Mutating a nanobody against RraB

The target is the ribonuclease E inhibitor RraB from a Chloroflexota bacterium.

Target sequence: MGWLFRKKPAASGTAAMDSMVLGQLHKAGSDLAQPHEVDNFLYFPDETTARLAADRLRTSSNTVDVAPGAKGRDWCLKAVVVVIPTPQNIAEMRARMEAVAHALKGDYDGWGAPIVPKP

Starting nanobody, numbered sequentially along the chain: QVQLQESGGGLVQAGGSLRLSCAASGSTFSVNRMGWYRQAPGKQRELVAHSGSAGITNYADSVKGRFTISRDNAKNTVYLQMNSLKPEDTAVYYCNAAFGLRPPQYVDYWGQGTQVTVSS

This is the structural model for those sequences.
């Protein structure tokens, strides 16, 4: 069961949440001066809405995938953005994701990335 | 639960080639970073190559120019083409995948390992 089924943090935009994730990446050994493949997770009530959101996000995302949510009651969208994860770049990315989620009655679950080790 | 299935290891003469494959199952999305590590007897596990789902690749200096990583995101499968093999490439090769559906947490999954032996 592990982390795939943990409760999500409450949705909170903002620099504080971004700083926490950036801090976790740094602490884990990621080189924040390098590009990261940043995963963004959005949830929508149905497939049609999720795929409409995916179409909107493809213009600003390197890849976008849509799949049924783990419980089968909602639809998950994963948008991958390649970015050097400065606070400004992350804030701009998050704002785009939140705007699409808001417009389509979805929920932005947040972002994360695997570590990019220092050279 | 993500599971990794490796194939393609074996015995080869120096200068030869092998192609490793690793398929990830149990995930509905493309797995983010997939790649290969290796461990020779008495040594620490070291990175060989990574490939991200959006196209970022990284190689260890010792294999650059000889090894090529590629992937098929639709199959969650990563490949390592190993050319111009040397005896120092002898090791157990482990597939690795980074997966997360609940940011910011990522879990590393590891394969069982496949032996690559390069003889003189």
């Amino acid at each position: 069961m592990g982390w795939l089924f943990r409760k999500k943090p409450a949705a909170s935009g903002t620099a504080a949440m971004d700083s926490m994730v950036l801090g976790q990446l740094h602490k884990a050994g990621s080189d924040l001066a390098q590009p990261h493949e940043v995963d963004n997770f959005l949830y929508f009530p149905d497939e049609t809405t999720a795929r409409l959101a995916a179409d909107r996000l493809r213009t600003s995302s390197n890849t976008v995938d849509v799949a049924p949510g783990a419980k089968g009651r909602d639809w998950c969208l994963k948008a991958v953005v390649v970015v050097i994860p400065t606070p400004q770049n992350i804030a701009e990315m998050r704002a785009r994701m939140e705007a699409v989620a808001h417009a389509l009655k979805g929920d932005y679950d947040g972002w994360g990335a695997p570590i990019v080790p220092k050279p | 639960q993500v599971q990794l299935q490796e194939s393609g290891g074996g015995l080869v003469q120096a200068g030869g080639s092998l192609r490793l494959s690793c398929a990830a199952s149990g995930s509905t999305f493309s797995v983010n970073r997939m790649g290969w590590y290796r461990q020779a007897p008495g040594k620490q596990r070291e990175l060989v190559a990574h490939s991200g789902s959006a196209g970022i690749t990284n190689y260890a200096d010792s294999v650059k120019g000889r090894f090529t990583i590629s992937r098929d995101n639709a199959k969650n499968t990563v490949y390592l083409q190993m050319n111009s093999l040397k005896p120092e490439d002898t090791a157990v090769y482990y597939c690795n995948a980074a997966f997360g559906l609940r940011p910011p947490q990522y879990v590393d999954y590891w394969g069982q390992g496949t032996q690559v032996t390069v003889s003189s």

Nothing here is measured: the structures are computed, and each effect on binding is a prediction drawn from the modelled interface.

Step 1. Gly52Asn, in the nanobody's CDR2, is predicted to bind worse. The glycine only grazes the target's Glu37, and with asparagine no reliable pose emerges. The binder's next few residues hydrogen-bond to Glu37 through their backbone, so a side chain here may disturb that fit. The starting design remains the parent.

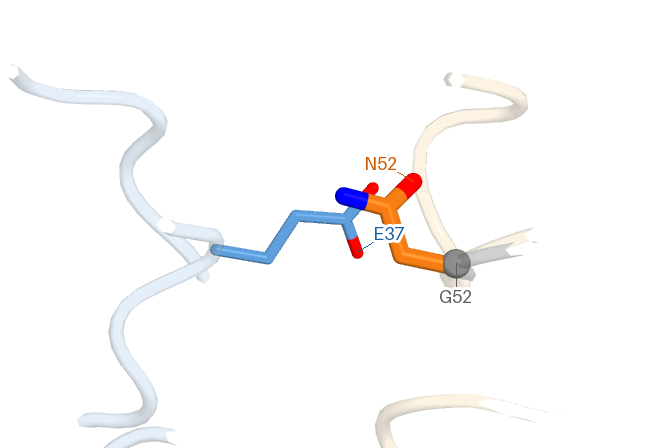
Gly52Asn overlaid on the parent's pose near target Glu37, with the old side chain gray, the new one orange and target residues blue. These views use one predicted model apiece and draw its polar contacts as dashes; a bond that most other predictions lack is treated as absent in the text.

Step 2. Pairing Gly52Asp with Ala54Ser is also predicted to bind worse. The binder's Ala54 normally rests against the target's Glu37 and Asn62, but this variant cannot be placed with confidence. An acid beside Glu37 could be repelled, though either mutation may be responsible. Neither is kept.

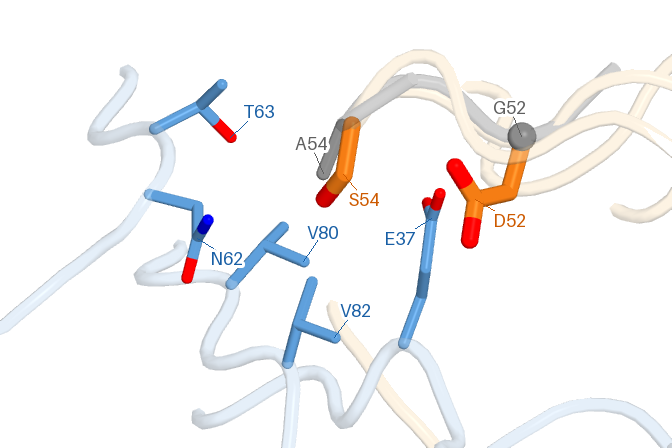
Gly52Asp and Ala54Ser overlaid on the parent's pose, with target Glu37, Asn62, Thr63, Val80 and Val82.

Step 3. With Ser53Ile in CDR2 and Gln105Glu in CDR3, the nanobody is predicted to bind better. Ile53 keeps the backbone hydrogen bond to the target's Glu37 and adds packing against Thr63 and Val80, which suit a branched, nonpolar side chain. The pose shifts, and the binder's Asn32 trades its bond to the backbone of target Glu37 for one to Lys78. Position 105 makes no lasting contact before or after, so isoleucine is the likelier contributor, though it is not tested alone. This becomes the parent.

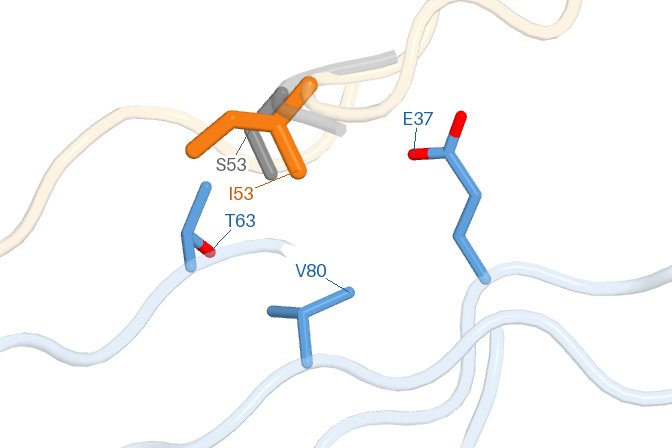
Ser53Ile beside target Glu37, Thr63 and Val80.

Step 4. Gly100Met, in CDR3, is predicted to bind better and is carried forward. Glycine hardly reaches the target's Asp39 and Phe41, whereas methionine lies against both and against Gly112. Its long, flexible side chain probably fills vacant space beside the aromatic ring.

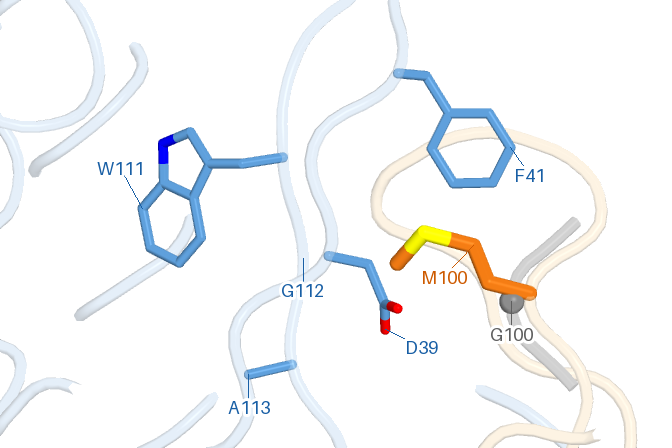
Gly100Met with target Asp39, Phe41, Trp111, Gly112 and Ala113.

Step 5. Phe29Glu, Gly52Arg, Ile53His and Pro104Ala together are predicted to bind far worse. In the parent, Phe29 of CDR1 covers the target's Asp65, Val66, Ala67, Cys76 and Lys78, and Pro104 meets target Phe5. The variant has no dependable pose. It swaps nonpolar packing residues for polar ones and again replaces Gly52, so the blame cannot be assigned. The parent stays.

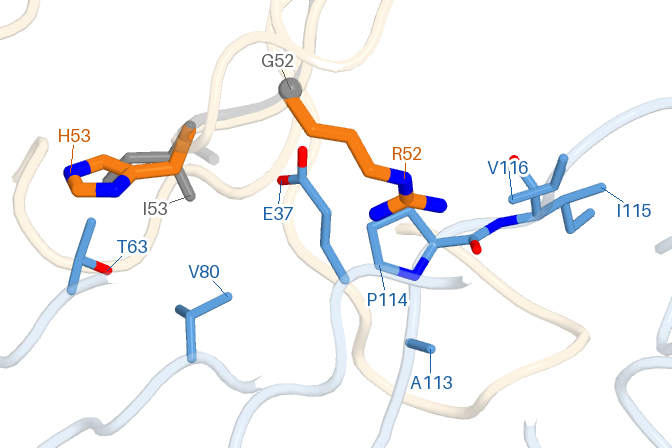
Gly52Arg and Ile53His overlaid on the parent's pose, near target Glu37, Thr63, Val80 and Ala113 to Val116.

Step 6. On its own, Arg102Gly in CDR3 is predicted to bind worse and is dropped. Arginine only brushes the target's Lys7, and glycine only brushes Phe41 and Tyr43. The cost may be indirect: the pose moves, and the binder loses hydrogen bonds from Ser30 to target Lys78 and from Tyr106 to target Asp39, although Met100 gains a backbone bond to Lys78.

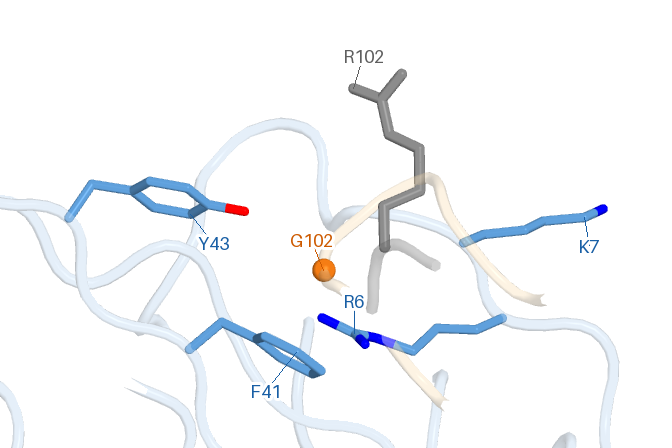
Arg102Gly with target Arg6, Lys7, Phe41 and Tyr43.

Step 7. Asn58Leu with Tyr106Phe is predicted to bind about as well as the parent, which is retained. In CDR2, Leu58 keeps little of asparagine's contact with the target's Pro117. In CDR3, Phe106 lacks the hydroxyl that bonds to target Asp39, and it also leaves Ala113 and Pro114. The contacts do not explain why these losses cost so little.

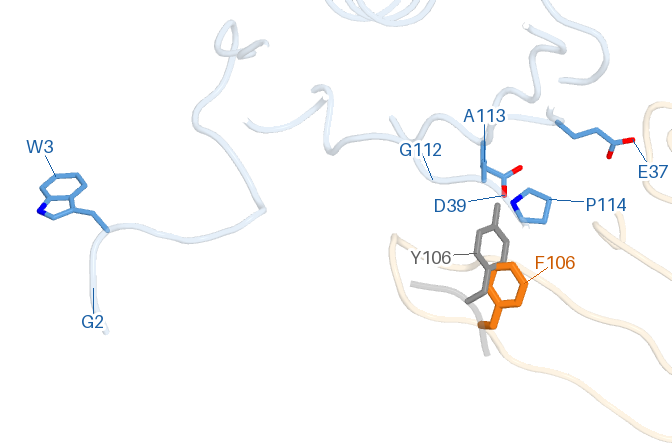
Tyr106Phe with target Gly2, Trp3, Glu37, Asp39 and Gly112 to Pro114.

Step 8. Ser30Thr and Asn32Gly, both in CDR1, give a design predicted to bind worse. Thr30 keeps the backbone bonds to the target's Asp65 and Lys78 and adds a side-chain bond to Asp65. Gly32, however, gives up asparagine's bonds to target Asp39 and Lys78, which plausibly outweighs the gain. The pair is discarded.

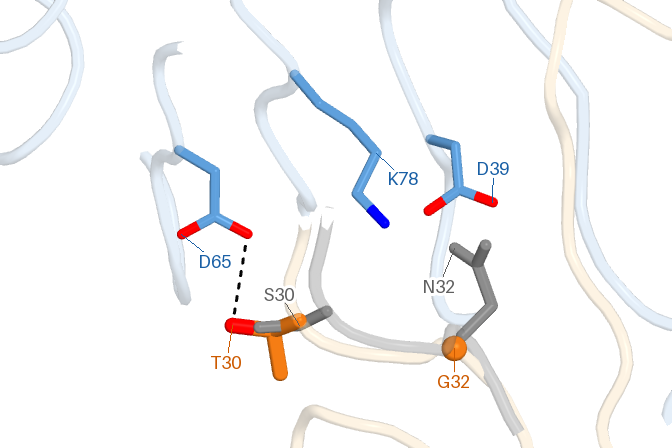
Ser30Thr and Asn32Gly with target Asp39, Asp65 and Lys78.

Step 9. Combined, Ala54Gly and Tyr106Phe are predicted to bind worse, so the parent stands. Gly54 holds its backbone bond to the target's Glu37 but has no methyl group to press against Glu37 and Asn62. The pose shifts, and Phe106 turns to target Trp3. Since Tyr106Phe is tolerated in step 7, suspicion falls on the glycine, though the accompanying mutations differ.

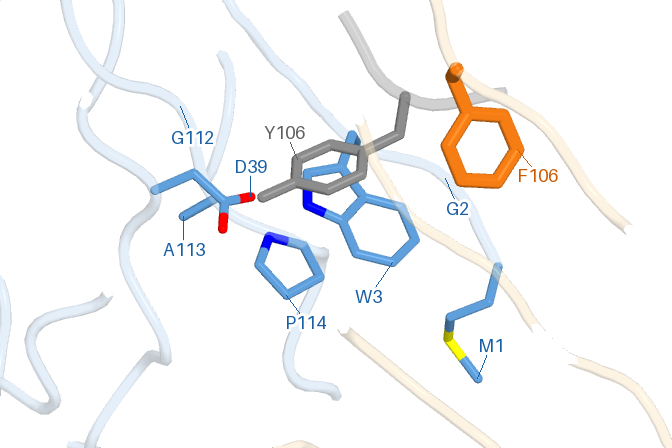
Tyr106Phe with target Met1 to Trp3, Asp39 and Gly112 to Pro114.

Step 10. Phe29His plus Ile53Thr is predicted to bind far worse and is set aside. His29 retains most of phenylalanine's contacts and hydrogen-bonds to the target's Asp65, while Thr53 loses the packing on target Thr63 and Val80. The binder's Tyr106 also lets go of target Asp39. New contacts, including a salt bridge from binder Arg102 to target Asp109, apparently cannot make up for the lost nonpolar surface.

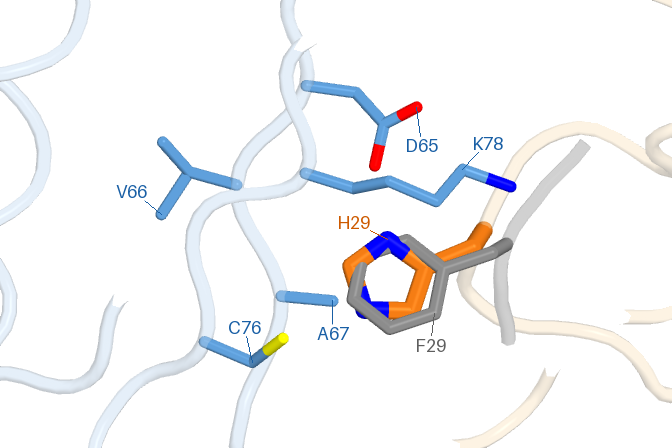
Phe29His with target Asp65, Val66, Ala67, Cys76 and Lys78.

Step 11. The single mutation Asn32Asp is predicted to bind far worse. Aspartate forms a salt bridge with the target's Lys78 but cannot donate asparagine's hydrogen bond to Asp39. The binder's Arg33 now pairs with target Glu37 and Asp39, while its Ser30, Asn58 and Tyr106 lose contacts with target Lys78, Pro117 and Asp39, respectively. The new salt bridges seem to come at the expense of the surrounding fit. The parent is unchanged.

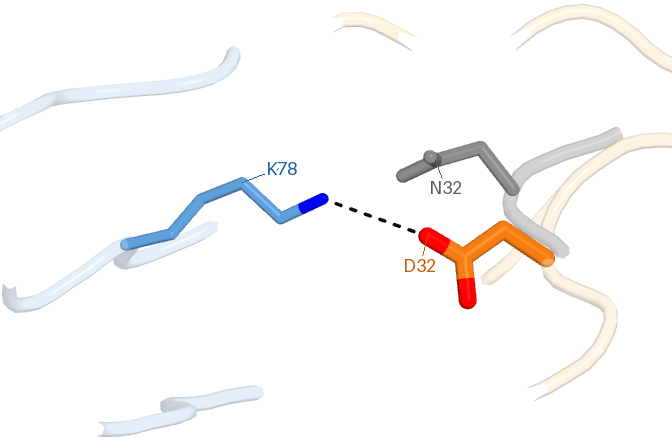
Asn32Asp beside target Lys78, with the parent overlaid on the new pose.

Step 12. A variant carrying Asn32His, Arg33Lys, Pro104Arg and Tyr106Val is predicted to bind worse and goes no further. His32 bonds to the target's Glu37 and Asp39 but not Lys78, and it joins Lys33 and Val106 against target Trp3. Arg104 brings positive charge close to target Lys7. As the pose shifts, the binder's Ile53 leaves target Val80. Any of these changes could contribute.

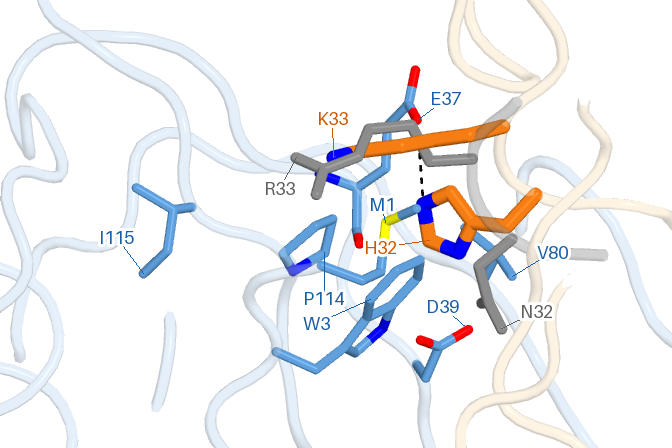
Asn32His and Arg33Lys with target Met1, Trp3, Glu37, Asp39, Val80, Pro114 and Ile115.

Step 13. Ile53His and Met100Lys together are predicted to bind far worse, and neither is kept. No trustworthy pose is found. Polar or charged groups probably suit the target's Val80 and Phe41 less well than isoleucine and methionine do, even with its acidic Asp39 near the lysine.

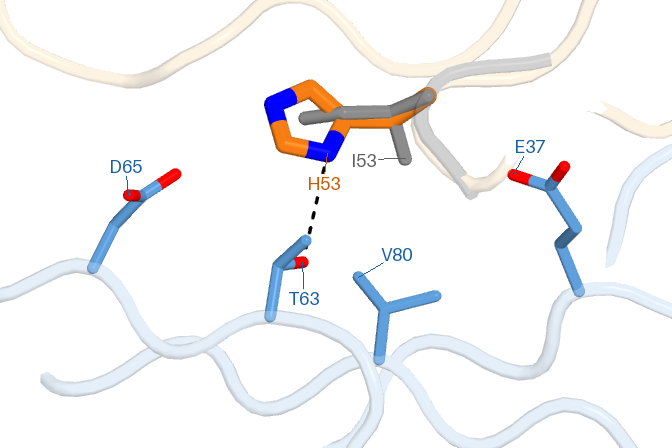
Ile53His with target Glu37, Thr63, Asp65 and Val80.

Step 14. With Ala54His, Ile56Lys, Arg102Glu and Pro104Val, the design is predicted to bind far worse. The parent's Ile56 lies along the target's Pro35, His36 and Glu37, and its Ala54 sits by Asn62. The variant's placement is uncertain, so crowding in CDR2 is only one possible cause. The parent stays.

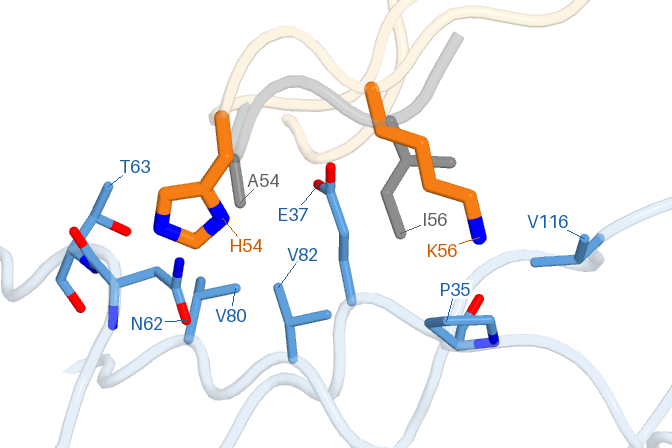
Ala54His and Ile56Lys overlaid on the parent's pose, near target Pro35, Glu37, Asn62, Thr63, Val80, Val82 and Val116.

Step 15. Asn32Asp, this time with Arg33Ile, is predicted to bind better, and the pair enters the parent. Asp32 again forms a salt bridge with the target's Lys78, despite the like charge of nearby Asp39. Ile33 settles against target Pro114, which arginine hardly reaches. Only Arg33Ile separates this design from step 11, so it accounts for the reversal, perhaps by adding packing while removing the arginine that competes for the target's acids.

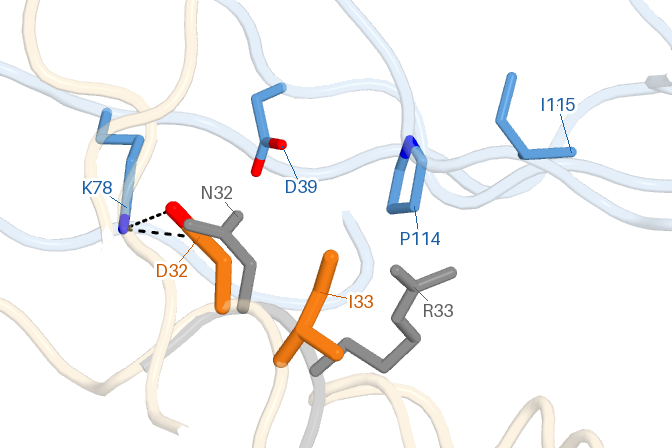
Asn32Asp and Arg33Ile with target Asp39, Lys78, Pro114 and Ile115.

Step 16. Thr28Ile, Val31Ile, Phe99Ile and Arg102Gly are jointly predicted to bind better, making a new parent. Ile28, Ile99 and Gly102 just skim the target's Ala67, Lys78 and Phe41, respectively, and Ile31 has no stable contact. The binder's Met100 gains a backbone bond to target Lys78, but that also happens in step 6, where Arg102Gly alone fares worse. The contacts offer no clear explanation.

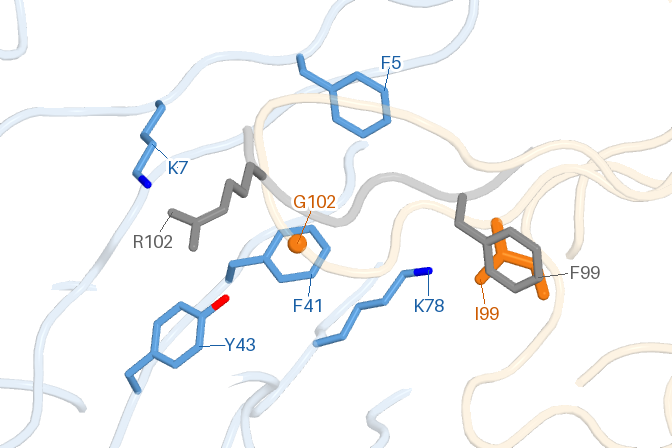
Phe99Ile and Arg102Gly with target Phe5, Lys7, Phe41, Tyr43 and Lys78.

Step 17. Tyr106His is predicted to bind worse and is not adopted. Tyrosine bonds to the target's Asp39 and rests on Pro114, while the shorter histidine does neither and only grazes Trp3. Those losses may matter here, although step 7 tolerates similar ones with phenylalanine in an earlier parent.

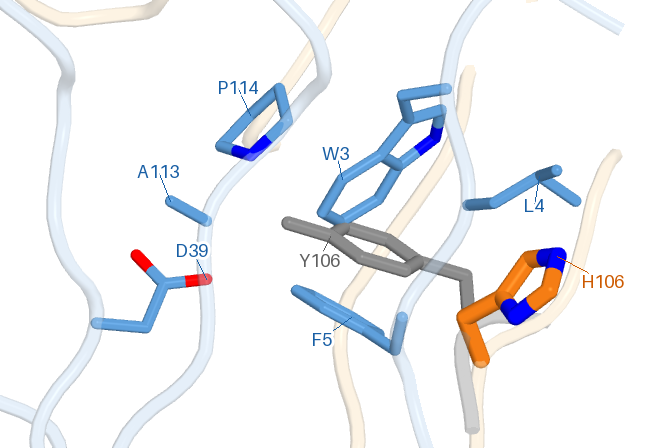
Tyr106His with target Trp3, Leu4, Phe5, Asp39, Ala113 and Pro114.

Step 18. Ile33Trp, together with His50Tyr in CDR2, is predicted to bind worse, leaving the parent in place. Trp33 keeps contact with the target's Pro114 and reaches Glu37 and Trp3, and Tyr50 also meets Trp3, where histidine has no steady partner. But the pose shifts, and the binder's Asn58 loses target Pro117. The larger rings may displace an existing fit.

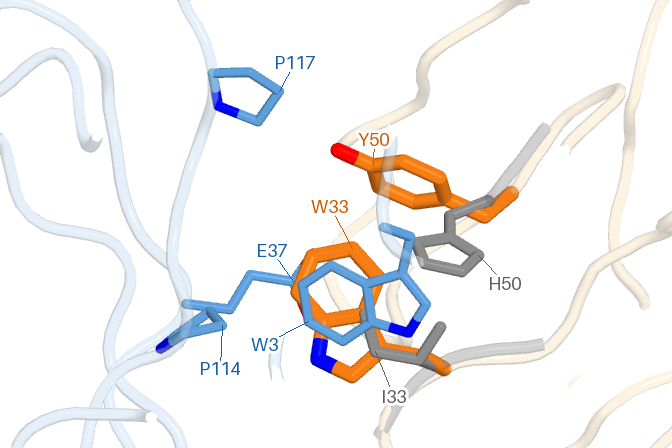
Ile33Trp and His50Tyr with target Trp3, Glu37, Pro114 and Pro117.

The best design comes from step 16 and is predicted to bind far better than the start, with a confidently modelled interface. It carries Thr28Ile, Val31Ile, Asn32Asp, Arg33Ile, Ser53Ile, Phe99Ile, Gly100Met, Arg102Gly and Gln105Glu.

Final sequence: QVQLQESGGGLVQAGGSLRLSCAASGSIFSIDIMGWYRQAPGKQRELVAHSGIAGITNYADSVKGRFTISRDNAKNTVYLQMNSLKPEDTAVYYCNAAIMLGPPEYVDYWGQGTQVTVSS

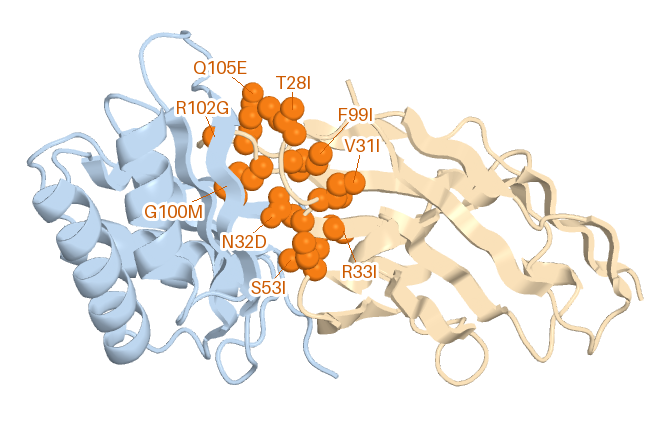
The final complex, with the target pale blue, the binder pale orange and side chains that differ from the start as orange spheres.

For this target, the predictions favor nonpolar packing on its strands, supported by well-placed hydrogen bonds. In the binder's CDR2, that means backbone bonds from residues 53 to 56 to target Glu37, with glycine at 52, isoleucine at 53 against target Thr63 and Val80, a small alanine at 54, and isoleucine at 56 along target Pro35 and His36.

In CDR1, they favor the ring of Phe29 over target Ala67 and Cys76, Ser30 bonding to target Asp65, and Asp32 facing target Lys78, provided Ile33 is there to meet target Pro114. In CDR3, they favor the flexible Met100 against target Phe41 and Gly112, and Tyr106 spanning target Asp39 and Pro114.

The predictions argue against a side chain at binder position 52, against Asp32 next to Arg33, and against polar replacements at 29, 53, 56 and 100, though those replacements appear only in combinations. Extra contacts with the target's Trp3 never accompany a predicted gain, and added salt bridges are not favored when the surrounding contacts give way.